Minibinder designs against a Caulobacter toxin

A tryptophan sits in one loop of the binding site on this Caulobacter toxin, close to an isoleucine and two acidic residues. The site continues across largely nonpolar strands, which also carry an arginine, and onto two helical stretches. All structures and effects on binding described here are computer predictions, not measurements.

Target sequence: MSHYELTPLARFDMREIWTYTVRQWGRRVADGYIRDLSTTLEKIAREPYVGVAAEWIEEDCRKYVFRSHVIFYTPMKEGVVVARILHQQMDAPSRLG

Starting binder: MNYEGMTPAQVNEAIKKLVGYPEKEAIEILEKIAKAQGYNERQARIFAKLALQEYEYDKKQAQ

Predicted starting complex, target first:
Amino acid sequence: MSHYELTPLARFDMREIWTYTVRQWGRRVADGYIRDLSTTLEKIAREPYVGVAAEWIEEDCRKYVFRSHVIFYTPMKEGVVVARILHQQMDAPSRLG
Amino acid sequence: MNYEGMTPAQVNEAIKKLVGYPEKEAIEILEKIAKAQGYNERQARIFAKLALQEYEYDKKQAQ
Repeated sequence: MSHYELTPLARFDMREIWTYTVRQWGRRVADGYIRDLSTTLEKIAREPYVGVAAEWIEEDCRKYVFRSHVIFYTPMKEGVVVARILHQQMDAPSRLG
Repeated sequence: MNYEGMTPAQVNEAIKKLVGYPEKEAIEILEKIAKAQGYNERQARIFAKLALQEYEYDKKQAQ
């Protein structure tokens, strides 16, 4: 049985995403976005390698881009632990010369 | 300082207060905060590095 766990800060991240989205586009859009995000977290829990390695953070840290956000997570015995869900602009620096 | 029992809002405030610190010292403090929240050493490192990524973004937006 695979599942995801949210750290306290990741849970806070989801609440902040919902709040911002409500303010910008209304509750229906926000509820839909959070539902789709939750479905994505369930997929990641079933297939932890669907994301890409985020080794600049930690060797077993992975990230998955969902629309405007990046899900940072680590594998665990029966799923994943979601460390943070950050806006895509807050992701690690790209390799720019 | 006792880092146990900090709320997410208090953690975010602590991150903001680290803006003027050298990165190495900021990471060490953030790891202590995470360990006080029950994170193991690996999780604490992940927490600290992601928190620094967030504070760099916030610093840029304040300019």

The starting binder, which is the first lead, lays its third helix across the site, with Ile46 and Leu50 against the target's Ile57. Its first helix and a loop reach the target's N-terminal end.

The first design makes the edit Q53M in the third helix, where Gln53 hydrogen-bonds to the backbone of target Met90 and rests against Met90 and Asp91. Predicted affinity is higher, and this becomes the current lead. Met53 gives up the hydrogen bond but keeps both neighbours and adds target Trp56 and Phe72. A flexible nonpolar side chain probably suits these rings better than an amide does.

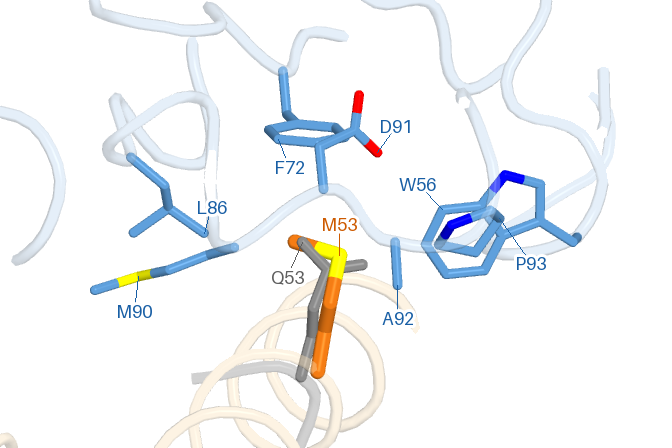
Q53M, with the old side chain in gray, the new one in orange and target residues, including Trp56, Phe72 and Met90, in blue. Here and below, any dashes link polar atoms that lie close in one sampled model; the text follows the consensus of the predictions, so the two can differ.

The next design combines V11E, N12H, R45E and Y57F. Val11 grazes target Leu9, Asn12 meets target Phe12, Arg45 forms a salt bridge with target Glu58, and Tyr57 hydrogen-bonds to target Gln89. Computed binding goes down, so the edits are dropped. Glu45 puts a negative charge beside target Glu58, and Phe57 keeps its packing but loses the hydrogen bond. Either could hurt, though no edit is isolated.

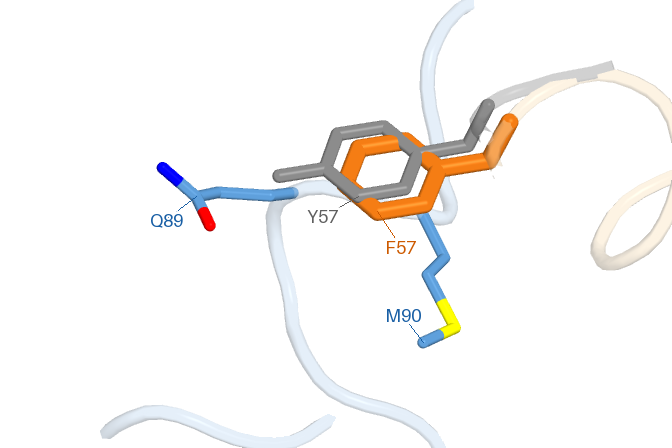
Y57F beside target Gln89 and Met90.

R42K and E54Q alter two salt-bridging residues: Arg42 pairs with target Asp60, and Glu54 with target Arg84. The design ranks higher, and both edits are kept. Lys42 preserves its salt bridge, while Gln54 only brushes target Arg84 and Met90. These contacts do not explain the gain, and neither edit can be credited alone.

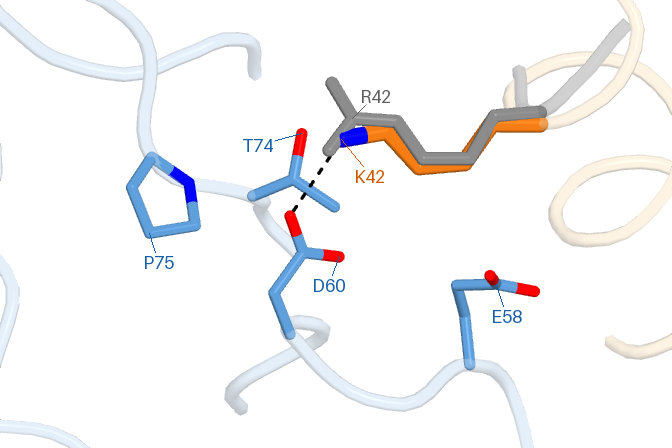
R42K with target Glu58, Asp60, Thr74 and Pro75.

V11A shortens a first-helix valine that now lies against target Leu9. The calculation disfavors it, and Val11 stays. Ala11 makes no lasting contact with the target, and the binder's Pro8 and Asn12 lose their packing with target Pro8 and Phe12, respectively. The valine's bulk seems to help seat this helix.

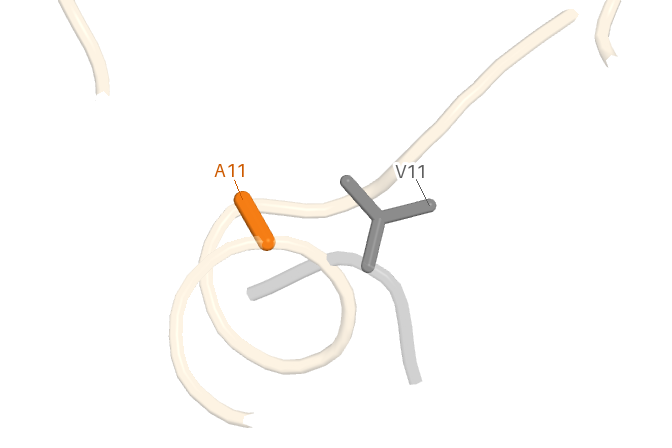
V11A, with the old binder laid onto the new pose and no target residue near enough to draw.

Q43L replaces a third-helix glutamine that has no regular partner on the target. Computed binding goes up, and the edit is carried forward. Leu43 lightly touches target Thr74 and Val81, while the binder's Lys42 and Ile46 settle against Thr74, the lysine with a hydrogen bond. A nonpolar side chain here may let the helix sit closer to the strands.

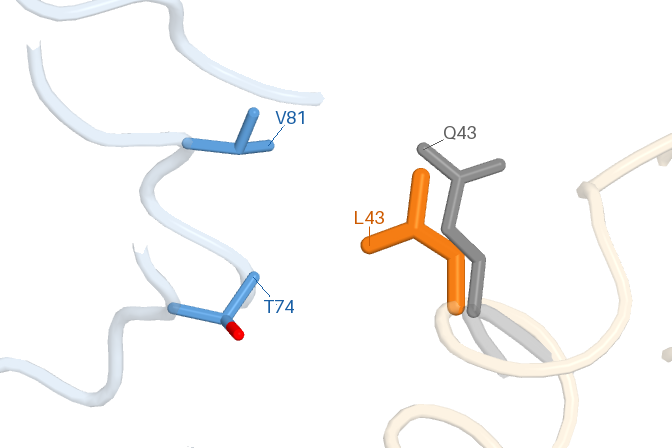
Q43L near target Thr74 and Val81.

Another design carries N12V, Y39R, K42V and R45Y. In the current lead, Asn12 hydrogen-bonds to target Arg84, Tyr39 skims target Thr7 and Leu9, and Lys42 and Arg45 pair with target Asp60 and Glu58. It ranks far lower and is discarded. The binder cannot be placed reliably, so there are no new contacts to read. Removing both positive partners of the acidic loop is a plausible cause, but the other edits may contribute.

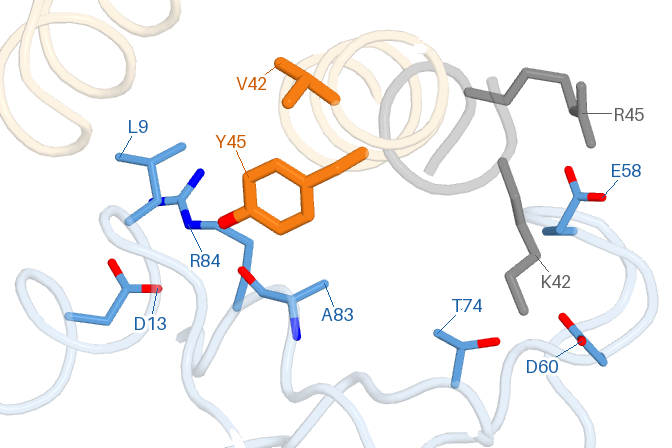
R45Y and K42V laid onto the earlier design's pose, with target residues including Glu58, Asp60 and Thr74.

A48T changes a third-helix alanine that does not engage the target. Predicted affinity is higher, and Thr48 joins the current lead. The threonine does not engage the target either, and the binder's Lys42 loses its packing against target Thr74, so the contacts leave this gain unexplained.

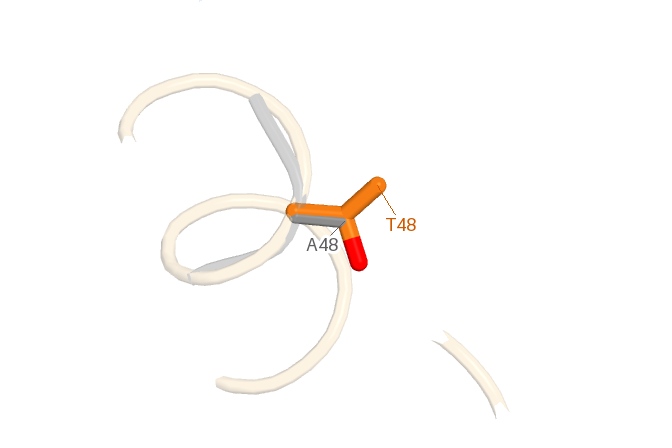
A48T, with no target residue close enough to show.

I27L swaps isomers in the second helix, where Ile27 is off the interface. Computed binding is about the same, and the current lead keeps its isoleucine. Leu27 also stays clear of the target, which probably accounts for the neutral result, although the binder's Lys42 regains its packing with target Thr74.

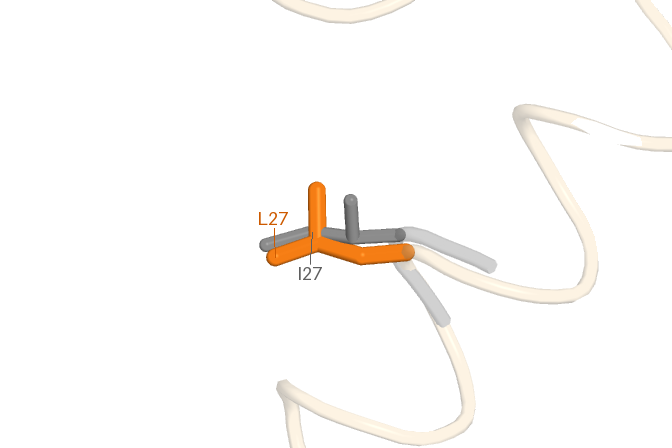
I27L, with no target residue in drawing range.

F47L replaces a third-helix phenylalanine that leans on target Leu9. Predicted affinity is far lower, and the current lead is unchanged. Leu47 meets target Ala83 and Arg84 instead, while the binder's Tyr39 gains target Thr7 and Pro8. Losing the contact with Leu9 may outweigh these additions.

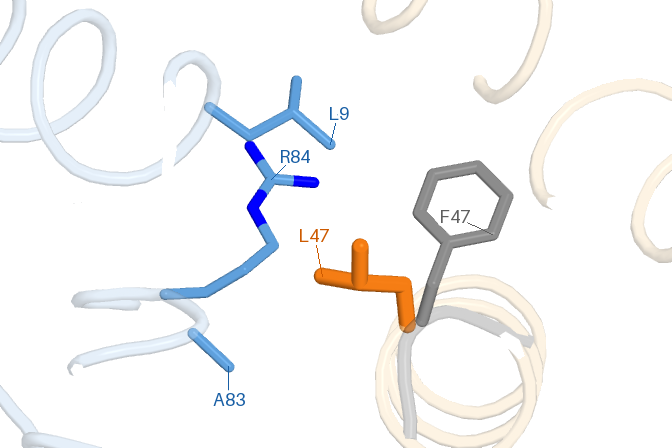
F47L among target Leu9, Ala83 and Arg84.

A9R puts a long, charged side chain in the first helix, where Ala9 touches target Phe12. The design ranks about level with the current lead and is not adopted. Arg9 touches the same ring and finds no acidic partner, so its extra length and charge appear to add little.

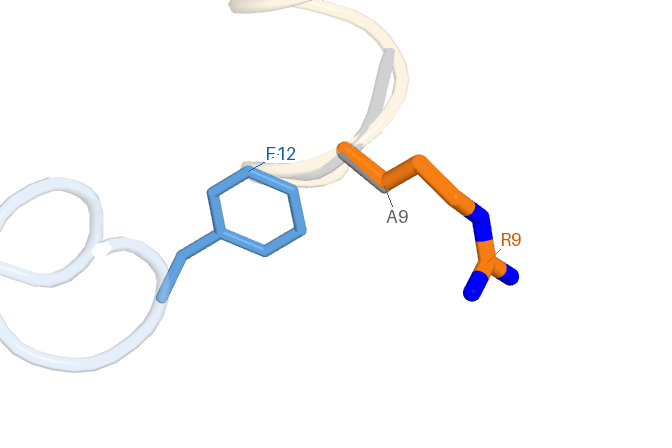
A9R next to target Phe12.

I27L and F47L return together with E56R and D58Y. Of the four old residues, only Phe47 is in steady touch with the target, at Leu9. The combination is favored by the calculation, and all four edits enter the current lead. Leu47 now reaches target Leu9 as well as Ala83 and Arg84, and Tyr58 lies against target Met90; Leu27 and Arg56 remain off the interface. Neither I27L nor F47L helps alone, which suggests a role for the other two edits or for the combination. The new tyrosine contact and the retained Leu9 contact are both candidates.

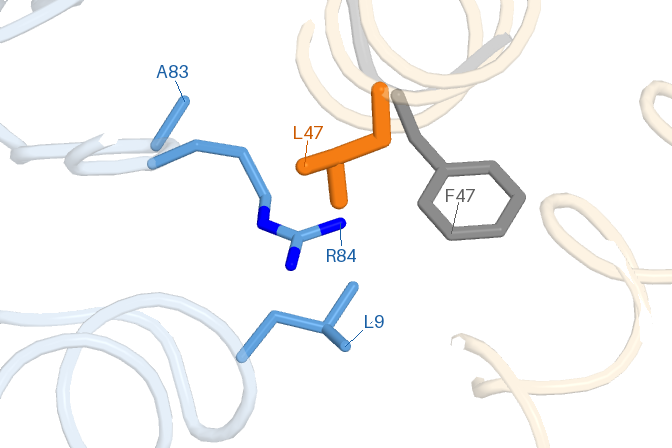
F47L in the combined design, with target Leu9, Ala83 and Arg84.

Y57W enlarges the ring near the end of the third helix, where Tyr57 rests on target Gln89 and Met90. Predicted affinity is essentially unchanged, so tyrosine stays. Trp57 covers the same two residues, and the larger ring apparently has nothing more to gain.

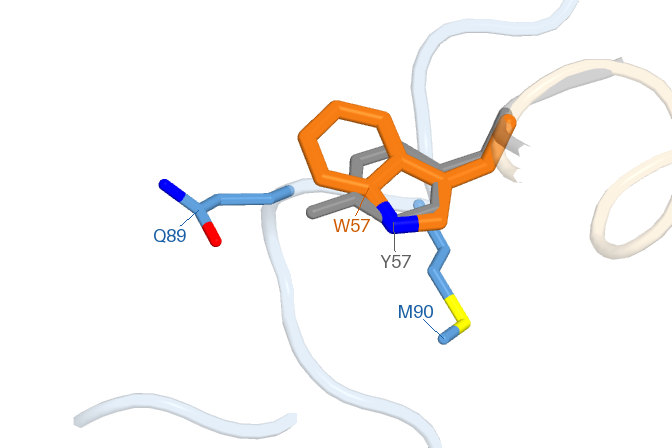
Y57W against target Gln89 and Met90.

Y57R exchanges the same tyrosine, with its contacts to target Gln89 and Met90, for a flexible cation. Computed binding goes down sharply, and the edit is rejected. Arg57 still touches Met90, but trades packing against Gln89 for a hydrogen bond to its backbone. The first helix is affected too: Ala9 leaves target Phe12, and Asn12 loses its bond to target Arg84. A flat ring probably supports this pose better than a charged chain.

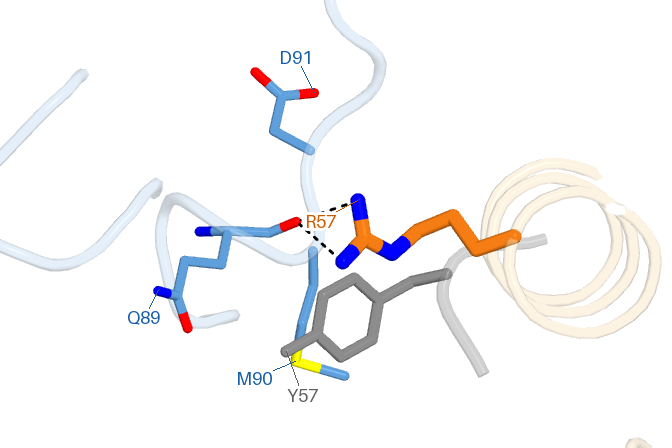
Y57R with target Gln89, Met90 and Asp91.

Y39K edits the binder loop, where Tyr39 sits against target Thr7 and Pro8. The calculation shows no clear preference, and Tyr39 remains. Lys39 holds no contact with the target, but the binder's Gln37 picks up target Leu9 and its Leu50 moves from target Ile57 to Leu86. The tyrosine's contacts seem dispensable, or are offset by these shifts.

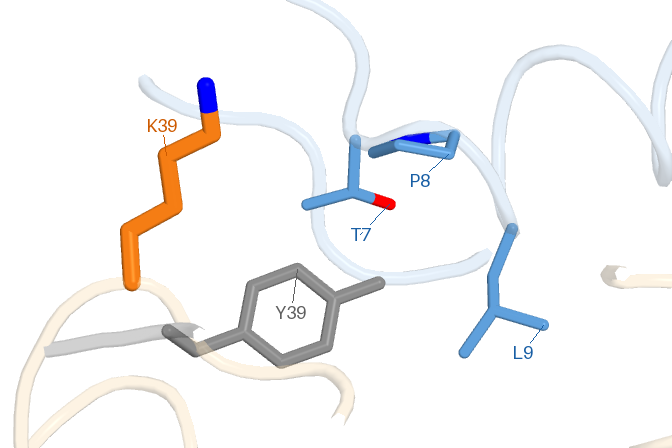
Y39K near target Thr7, Pro8 and Leu9.

P8L, R45H, I46L and L47D come as one design. The binder's Pro8 touches target Pro8, Leu9 and Phe12, and Arg45 pairs with target Glu58. Ile46 nestles among target Ile57, Glu58, Cys61 and Thr74, while Leu47 spans target Leu9, Ala83 and Arg84. Predicted affinity is much lower, and none of the edits is kept. Leu8 retains the proline's partners, but His45 loses the salt bridge, Leu46 meets only target Cys61 and Ala83, and Asp47 scarcely reaches target Leu9. A charge at a mostly nonpolar patch and a looser hold on the acidic loop are likely costs, though they cannot be separated.

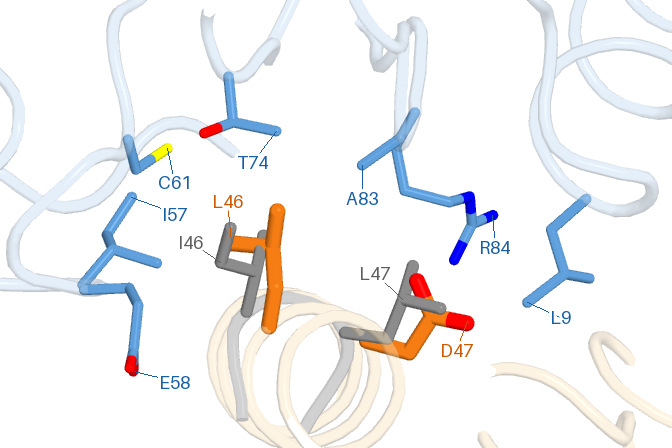
I46L and L47D with target residues including Leu9, Ile57, Cys61 and Ala83.

L50R alters the middle of the third helix, where Leu50 fits against target Ile57, Phe72 and Arg84. It is strongly disfavored by the calculation, and leucine is retained. No dependable bound arrangement emerges. Arginine would presumably bury a charge among nonpolar side chains, close to the like charge of target Arg84.

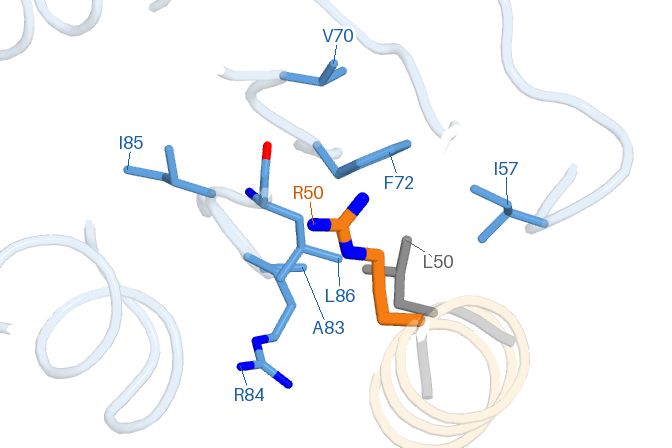
L50R laid onto the earlier design's pose, with target residues including Ile57, Phe72 and Arg84.

K42H replaces the lysine that forms a salt bridge with target Asp60, hydrogen-bonds to target Thr74 and touches target Glu58. Computed binding holds roughly steady, and the current lead keeps Lys42. His42 leaves Thr74 but still touches Glu58 and hydrogen-bonds to Asp60, which suggests that a hydrogen bond can stand in for this salt bridge.

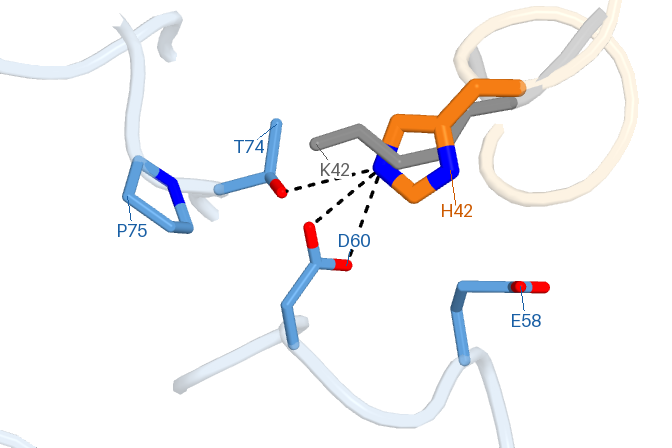
K42H with target Glu58, Asp60, Thr74 and Pro75.

The best design overall carries I27L, R42K, Q43L, F47L, A48T, Q53M, E54Q, E56R and D58Y. It ranks far higher than the starting binder, and its interface is predicted with confidence.

Final binder: MNYEGMTPAQVNEAIKKLVGYPEKEALEILEKIAKAQGYNEKLARILTKLALMQYRYYKKQAQ

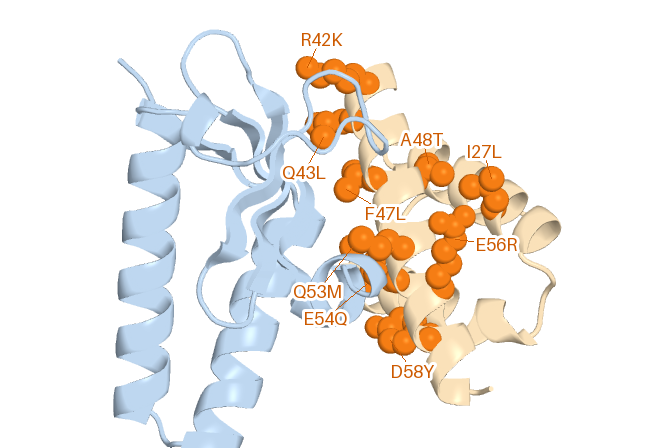
The final complex, with the target in pale blue, the binder in pale orange and side chains that differ from the start as orange spheres.

The predictions favor a third helix with a nonpolar face. Ile46 and Leu50 cover the surface around target Ile57, Met53 reaches target Trp56 and Phe72, and Leu43 meets target Val81. Binder position 47 does best with a hydrophobic side chain that stays on target Leu9, which leucine manages only alongside other edits. In the first helix, Val11 is preferred to alanine against that same target leucine. Position 57 suits an aromatic ring, tyrosine or tryptophan, over target Gln89 and Met90.

Around this core, the favored designs offer polar partners: Arg45 for target Glu58, lysine or histidine at position 42 for target Asp60, and Asn12 and Gln54 for target Arg84. Binder positions 9, 27 and 39 tolerate the single edits tried, and Thr48 is favored without an evident contact. The predictions argue against arginine at positions 50 and 57. With less certainty, because those edits come in groups, they also argue against acidic residues at 45 or 47 and against stripping the acidic loop of both its positive partners.